# Fitting a nanobody to a helical face of a molluscan protein

A surface built from helices poses a mixed chemical problem: aliphatic and aromatic side chains lie among charged and polar ones, and a binder has to cover the first kind without stranding the second away from water. Here the surface belongs to the Required for excision 1-B domain-containing protein from Mollusca.

The target, possibly a single domain of that protein: MTDSVSVTDNSFETTAVKLLQRFHLLQQERVETYTLFEEGFVAYLKGHPNYNFPLYRQLVHEITETFNKISTDIIVIKTRLNDDHQQNTVAGLVSKIQDQEQKKLETTVQHQISRQNELDHPDVPEHKEQSESHKEKLKEVVDKINDFLEELKYESEELYAEEEDESHVER

The starting nanobody: QLQLVESGGGLVQAGGSMRLSCAASGSIIIDPIGWHRQAPGKQRELVAAIEFILTYYDDSVKGRFTISRDNTKNTVYLQMNSLKVEDTAVYYCARIAIFLGGEIYWGQGTQVTVSS

Predicted structure:
Amino acid sequence: MTDSVSVTDNSFETTAVKLLQRFHLLQQERVETYTLFEEGFVAYLKGHPNYNFPLYRQLVHEITETFNKISTDIIVIKTRLNDDHQQNTVAGLVSKIQDQEQKKLETTVQHQISRQNELDHPDVPEHKEQSESHKEKLKEVVDKINDFLEELKYESEELYAEEEDESHVER
Amino acid sequence: QLQLVESGGGLVQAGGSMRLSCAASGSIIIDPIGWHRQAPGKQRELVAAIEFILTYYDDSVKGRFTISRDNTKNTVYLQMNSLKVEDTAVYYCARIAIFLGGEIYWGQGTQVTVSS
Repeated sequence: MTDSVSVTDNSFETTAVKLLQRFHLLQQERVETYTLFEEGFVAYLKGHPNYNFPLYRQLVHEITETFNKISTDIIVIKTRLNDDHQQNTVAGLVSKIQDQEQKKLETTVQHQISRQNELDHPDVPEHKEQSESHKEKLKEVVDKINDFLEELKYESEELYAEEEDESHVER
Repeated sequence: QLQLVESGGGLVQAGGSMRLSCAASGSIIIDPIGWHRQAPGKQRELVAAIEFILTYYDDSVKGRFTISRDNTKNTVYLQMNSLKVEDTAVYYCARIAIFLGGEIYWGQGTQVTVSS
């Protein structure tokens, strides 16, 4: 019994509100993971020119596993919102956020590459230009994510209101 | 849909060079992607990989093979120098799609034959 999730977590009786709450917790974990990733990368760069590749490789593996787990869980949430709860608009916004989160990670890695290139080859001004370009792109992607999160909040308001009404009626 | 297409294989004499390509249908910068090979009667083995800014090489190919990535073409390359008869194998490109549930996607493979 301890190796199974609760009936509410595994049944069609899990609410759309609970799925959305899990989505937001996963988004918070994603933000925390980016903080750890940046801290680890900065520490790695401080080793220049004698980088600790094995230590940074271990960090990258852990970061990749964490992002993969988050993405896997969010795919399940999106599917259940769409298929089990007929929340097509909300599920679509979750999918749009996932698309931008993929772009965010892509841009973060491109930015890391250019930051290391700047440090390794300070006589090549193109590396600084690329780093600044990726930083600007990253800001644009984060702005889009925030816009979709605002839209998700607006589109999900009725779901929270419906759950509150059903709880009140049960009194 | 993710697709990987290998090219560049063929017949080459020992000591020669060959470059393999793996063209992906979408961005590959965040996905672990690399080359495996399978010789007749042997298990498929990892040869080289890229993960973010990091590269990996099997000890049997270090110094002879170089993996690289062109993000504008979504293509990964394997430059193989100083080829040996024991490098003869089918070479497969593989990618772990971390934003699509972490499934492994394989190409169909390209034959590399190194003759003495």

All structures and outcomes here are computed predictions, untested by experiment. Numbering runs sequentially along each chain and follows no antibody scheme. Each round mutates the parent sequence, meaning the best design so far.

## Round 1: Ile96→Lys

Ile96, in the binder's CDR3, has no steady contact with the target. What lysine does to predicted binding is strengthen it, and the mutation is kept. Lys96 forms a salt bridge with target Glu65, which plausibly explains the gain.

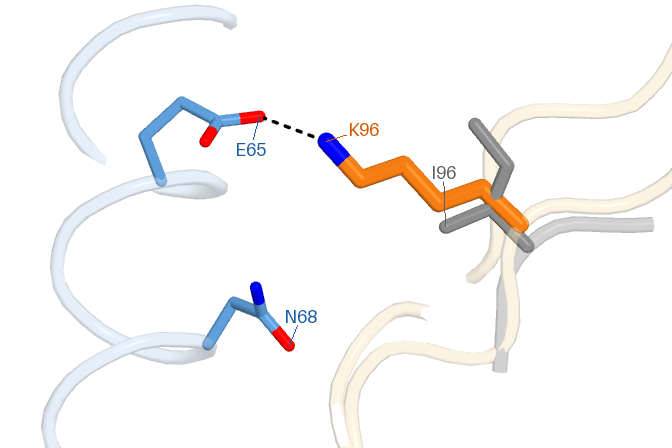
Ile96→Lys, with the old side chain gray, the new one orange, and target Glu65 and Asn68 blue. Each close-up shows one of several predicted models, with close polar atoms joined by dashes; the text follows the consensus of the predictions, so the two can differ.

## Round 2: Ser27→Ile

Ser27 in CDR1 just grazes target Glu106. In the isoleucine variant, modelled binding is far weaker than in the parent sequence. No reliable pose emerges, so contacts cannot explain the loss.

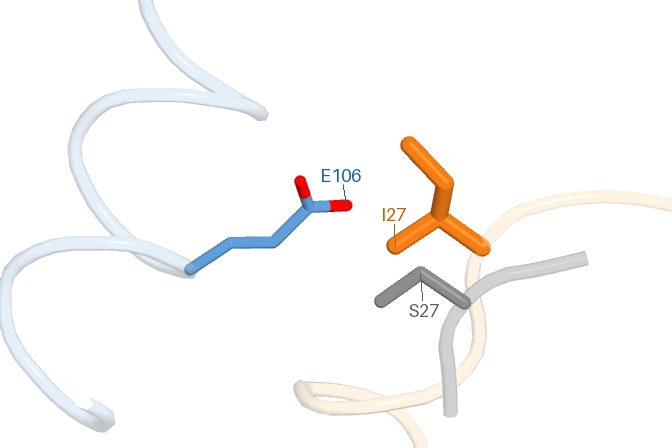
Ser27→Ile beside target Glu106.

## Round 3: Leu54→Tyr

Leu54 in CDR2 rests against target Arg57 and Val60. Set against the parent sequence, tyrosine is predicted to be far worse. It keeps Arg57 but loses Val60, suggesting that the ring fits less well than leucine.

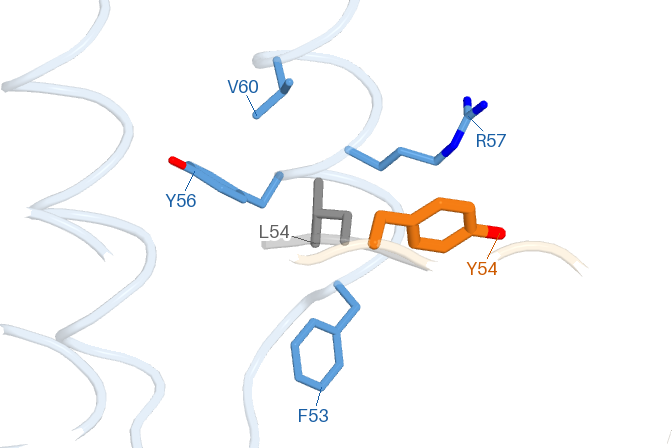
Leu54→Tyr among target Phe53, Tyr56, Arg57 and Val60.

## Round 4: Lys96→Leu

Binder Lys96 pairs with target Glu65. Replacing it with leucine strengthens predicted binding, and Leu96 is carried forward. The salt bridge disappears and leucine only brushes target Asn68. Binder Phe99 trades target Leu105 for Gln98, and binder Gly102 loses its backbone hydrogen bond to Asn68. These contacts do not explain the gain, but the charge pair is evidently dispensable.

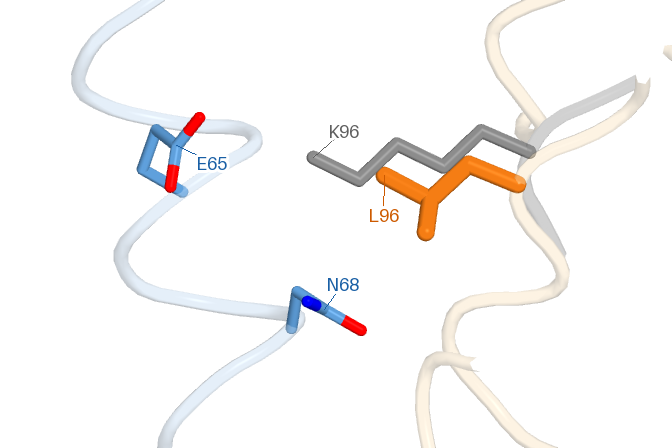
Lys96→Leu near target Glu65 and Asn68.

## Round 5: Ile29→Tyr and Phe52→Ile

Ile29 in CDR1 lies on target Glu106, Val109 and Gln110, while Phe52 in CDR2 covers target Phe37, Val60 and Val109. With tyrosine at 29 and isoleucine at 52, computed binding is much weaker than in the parent sequence. Tyr29 exchanges Glu106 for target Ile113, Ile52 misses Phe37, and binder Ile53 leaves target Tyr44. Either mutation could be responsible.

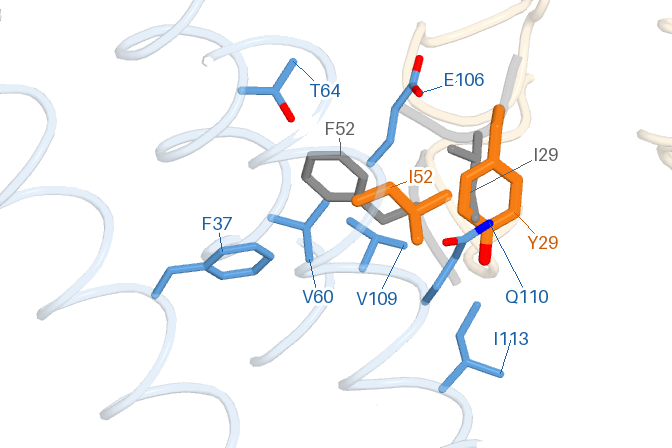
Phe52→Ile and Ile29→Tyr with target Phe37, Val60, Glu106, Val109, Gln110 and Ile113.

## Round 6: Ser27→His and Gly102→Tyr

Binder Ser27 skims target Glu106, and Gly102 in CDR3 lightly meets target Asn68 and Thr72. Compared with the parent sequence, the histidine and tyrosine pair is predicted to be far worse. The binder cannot be placed with confidence; crowding at either small residue is one possible cause.

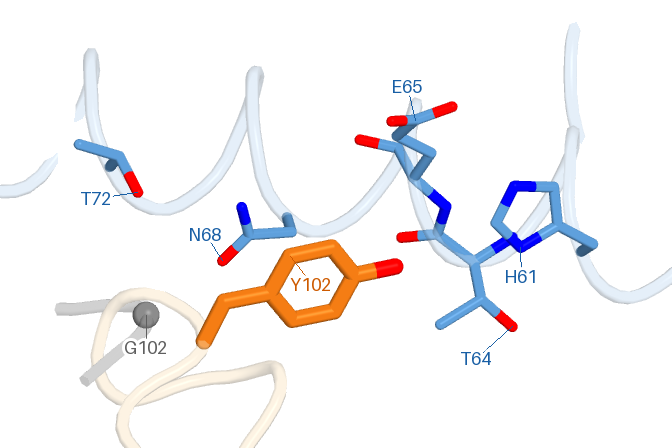
Gly102→Tyr near target His61, Thr64, Glu65, Asn68 and Thr72.

## Round 7: Phe52→Val

Binder Phe52 spans target Phe37, Val60 and Val109. Cutting it back to valine greatly weakens predicted binding. Val52 retains only Val60, and its neighbour Ile53 loses target Tyr44 and Tyr56. Like isoleucine earlier, valine seems too short to replace the ring, which may also steady the loop.

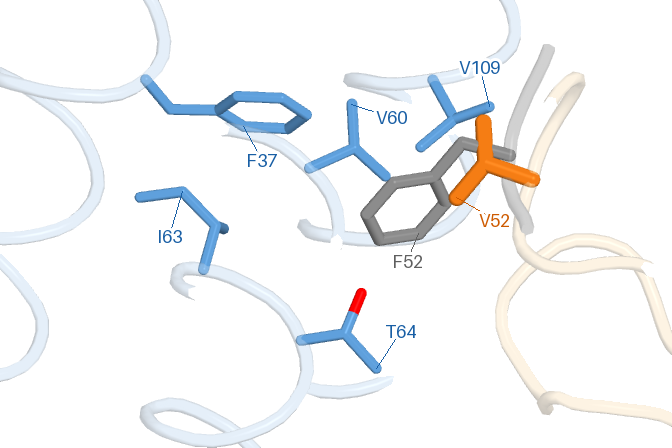
Phe52→Val among target Phe37, Val60, Ile63, Thr64 and Val109.

## Round 8: Ile29→Leu

Binder Ile29 contacts target Glu106, Val109 and Gln110. In the leucine variant, modelled binding is weaker than in the parent sequence. Leu29 keeps the same partners, yet binder Ile53 loses target Tyr44. Moving the side chain's branch point may alter how the binder sits.

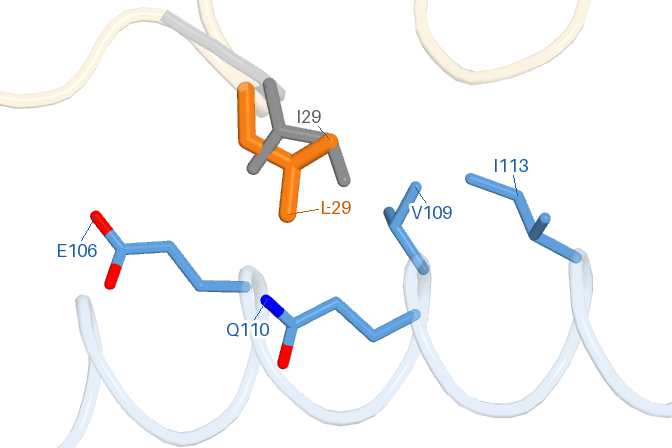
Ile29→Leu against target Glu106, Val109, Gln110 and Ile113.

## Round 9: Phe99→Gln

Phe99 in CDR3 nestles among target Ser71, Gln98, Glu101 and Gln102. Relative to the parent sequence, the prediction for glutamine is far worse. Gln99 hydrogen-bonds to target Arg30 and Ser71, and binder Gly102 regains its bond to target Asn68. Such bonds largely replace bonds to water, so they probably cannot repay the lost aromatic packing.

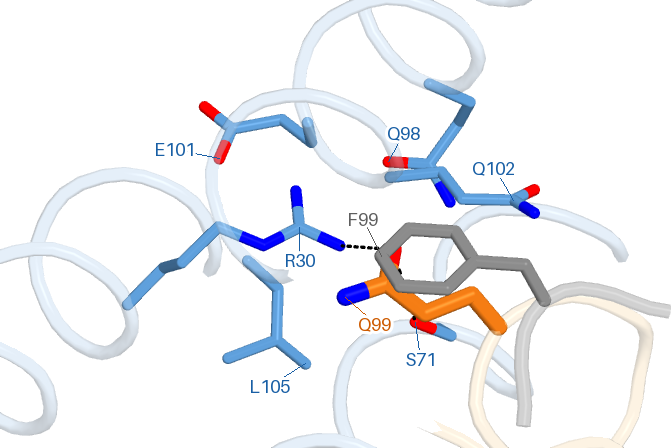
Phe99→Gln with target Arg30, Ser71, Gln98, Glu101, Gln102 and Leu105.

## Round 10: Glu51→His

Glu51 in CDR2 leans on target Val60 and hydrogen-bonds to target Thr64. The effect of histidine is to weaken predicted binding. His51 touches Thr64 without the hydrogen bond and leaves Val60, while binder Pro32 loses Thr64. The carboxylate appears to be the better partner for that hydroxyl.

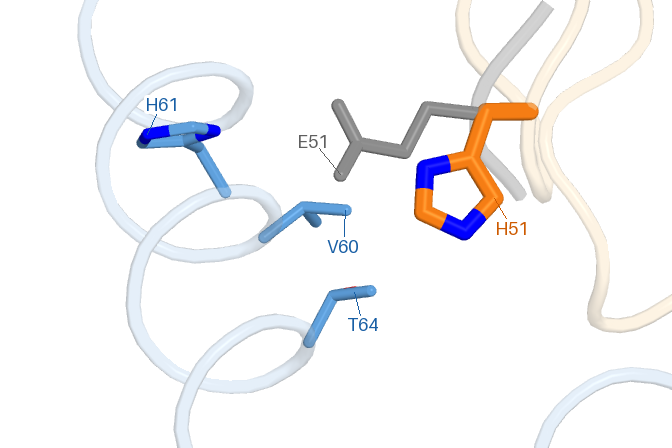
Glu51→His beside target Val60, His61 and Thr64.

## Round 11: Thr55→Asp and Ile98→His

Thr55 in CDR2 makes a backbone hydrogen bond to target Arg57. Ile98 in CDR3 makes one to target Ser71 and sits against target Phe67 and Asn68. With aspartate and histidine in their places, expected binding is far weaker than in the parent sequence. The pose is uncertain, and the two effects cannot be separated.

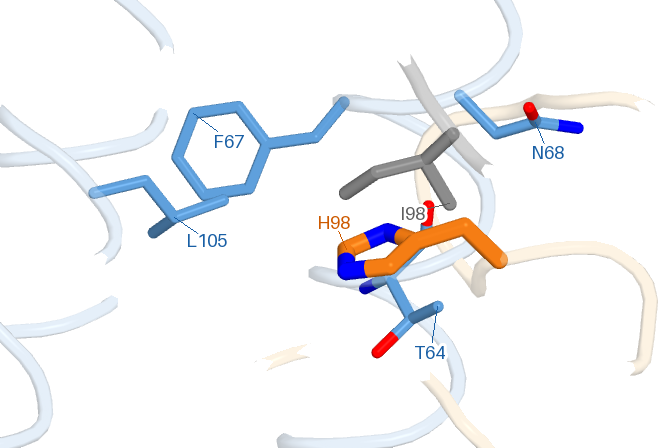
Ile98→His, with the variant laid onto the earlier design's pose, near target Thr64, Phe67, Asn68 and Leu105.

## Round 12: Ile30→Thr and Tyr56→Asn

Ile30 in CDR1 touches target Leu105 and Glu106; the binder's own Tyr56, in CDR2, has no steady partner. Against the parent sequence, the threonine and asparagine pair is predicted to be better, and both are carried forward. Thr30 keeps the old contacts, Asn56 reaches target Arg57, and binder Phe99 returns from target Gln98 to Leu105. The new arginine contact may help, as may a more polar residue beside Glu106, but neither mutation is tested alone.

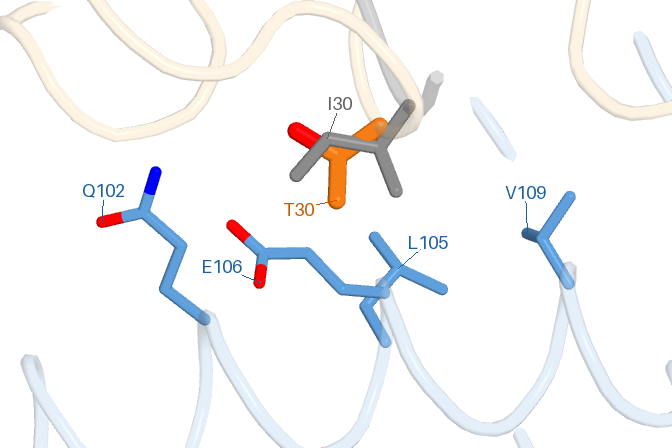
Ile30→Thr with target Gln102, Leu105, Glu106 and Val109.

## Round 13: Leu54→Tyr

In the new parent sequence, binder Leu54 touches target Phe53, Tyr56, Arg57 and Val60. What tyrosine does here is sharply weaken predicted binding. It keeps those partners, but binder Ile53 loses target Phe41 and Tyr44, and binder Ile29 loses target Val109. As in round 3, the ring seems to fit poorly, this time at the expense of other residues.

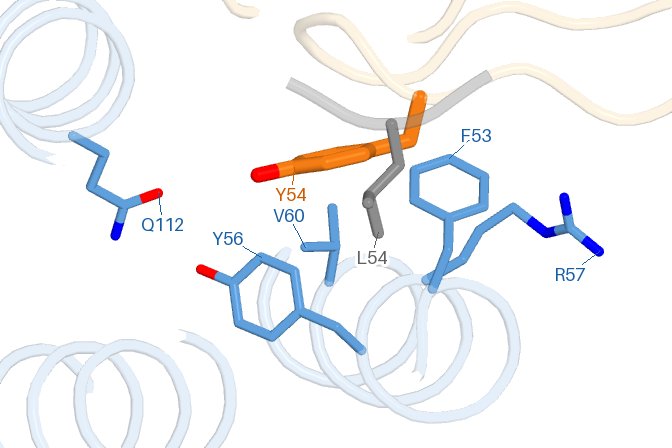
Leu54→Tyr among target Phe53, Tyr56, Arg57, Val60 and Gln112.

## Round 14: Pro32→Ile

Pro32 in CDR1 rests on target Thr64. In the isoleucine variant, computed binding is far weaker than in the parent sequence. That contact survives, but binder Ile53 loses target Tyr44 and binder Asn56 loses target Arg57. Proline's constrained backbone may help position the adjacent loops.

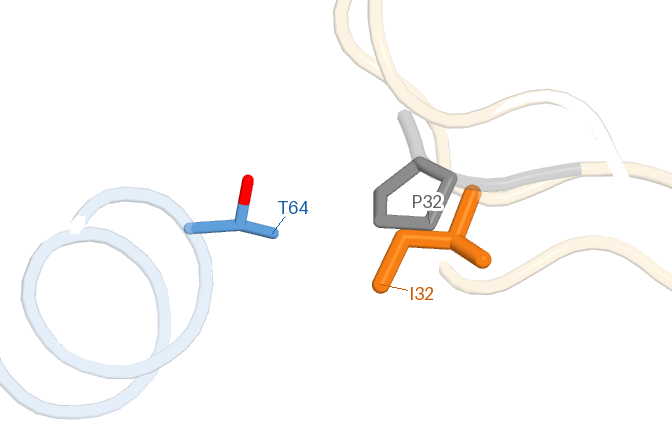
Pro32→Ile beside target Thr64.

## Round 15: Ile29→His and Asn56→Glu

Binder Ile29 now lies on target Glu106 and Val109, and binder Asn56 on target Arg57. Next to the parent sequence, the histidine and glutamate pair is predicted to be much worse. His29 holds no steady contact, Glu56 scarcely meets Arg57 despite their opposite charges, and binder Ile53 loses target Phe41. Either mutation may contribute.

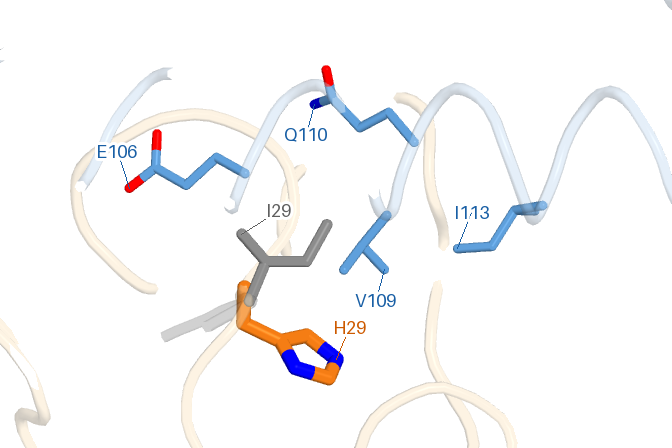
Ile29→His with target Glu106, Val109, Gln110 and Ile113.

## Round 16: Ile29→Asn

Binder Ile29, still against target Glu106 and Val109, now changes alone. Asparagine greatly weakens predicted binding. It keeps Glu106 but loses Val109. Taken with the leucine result, this suggests that both hydrophobicity and shape matter here.

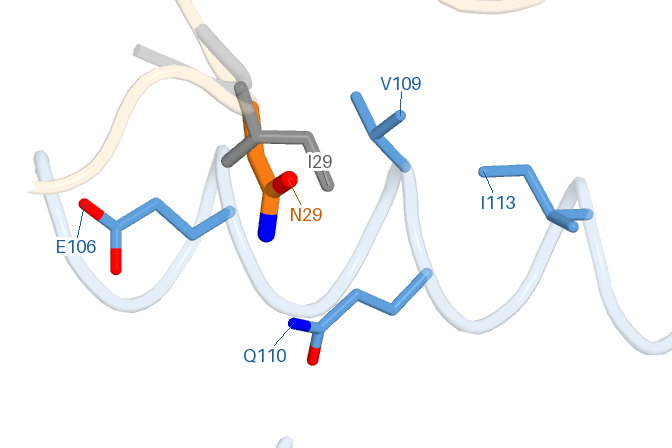
Ile29→Asn with target Glu106, Val109, Gln110 and Ile113.

## Round 17: Ile53→Val and Leu54→Phe

In CDR2, Ile53 sits among target Phe41, Tyr44, Tyr56 and Ile113, and Leu54 against target Phe53, Tyr56, Arg57 and Val60. With valine and phenylalanine there, modelled binding is far weaker than in the parent sequence. No dependable pose results. A poorly fitting ring at 54 would match the tyrosine rounds, but shortening Ile53 may also matter.

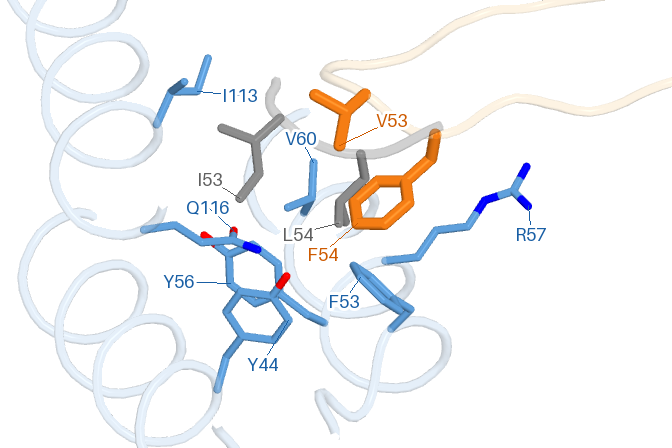
Leu54→Phe and Ile53→Val among target Tyr44, Phe53, Tyr56, Arg57, Val60 and Ile113.

## Ile30→Thr, Tyr56→Asn and Ile96→Leu together

The best design is the one from round 12. It is predicted to bind far better than the start, with a confidently modelled interface.

Its sequence: QLQLVESGGGLVQAGGSMRLSCAASGSIITDPIGWHRQAPGKQRELVAAIEFILTNYDDSVKGRFTISRDNTKNTVYLQMNSLKVEDTAVYYCARLAIFLGGEIYWGQGTQVTVSS

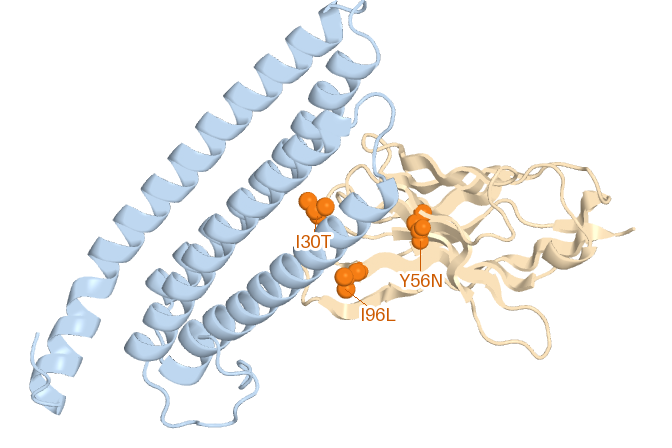
The whole final complex, with the target pale blue, the binder pale orange, and the changed side chains Thr30, Asn56 and Leu96 as orange spheres.

## What this target wants

The predictions favor a closely fitted hydrophobic CDR2: aromatic Phe52 spanning target Phe37, Val60 and Val109, with aliphatic Ile53 and Leu54 against the target's aromatic cluster. On either side, they favor branched, nonpolar Ile29 in CDR1 on target Val109, and the ring of Phe99 in CDR3 against target Glu101, Gln102 and Leu105. Binder Ile98 adds packing against target Phe67, though it is never varied alone.

In supporting positions on the binder, they favor Glu51 hydrogen-bonded to target Thr64, rigid Pro32, and small Ser27, which finally hydrogen-bonds to target Glu106. Leu96 is preferred to lysine or isoleucine, and Thr30 and Asn56 are favored as a pair.

They argue against tyrosine at binder position 54, smaller side chains at 52, bulk at 27, and polar replacements at 29 or 99. On this surface, new hydrogen bonds are not expected to make up for lost hydrophobic packing.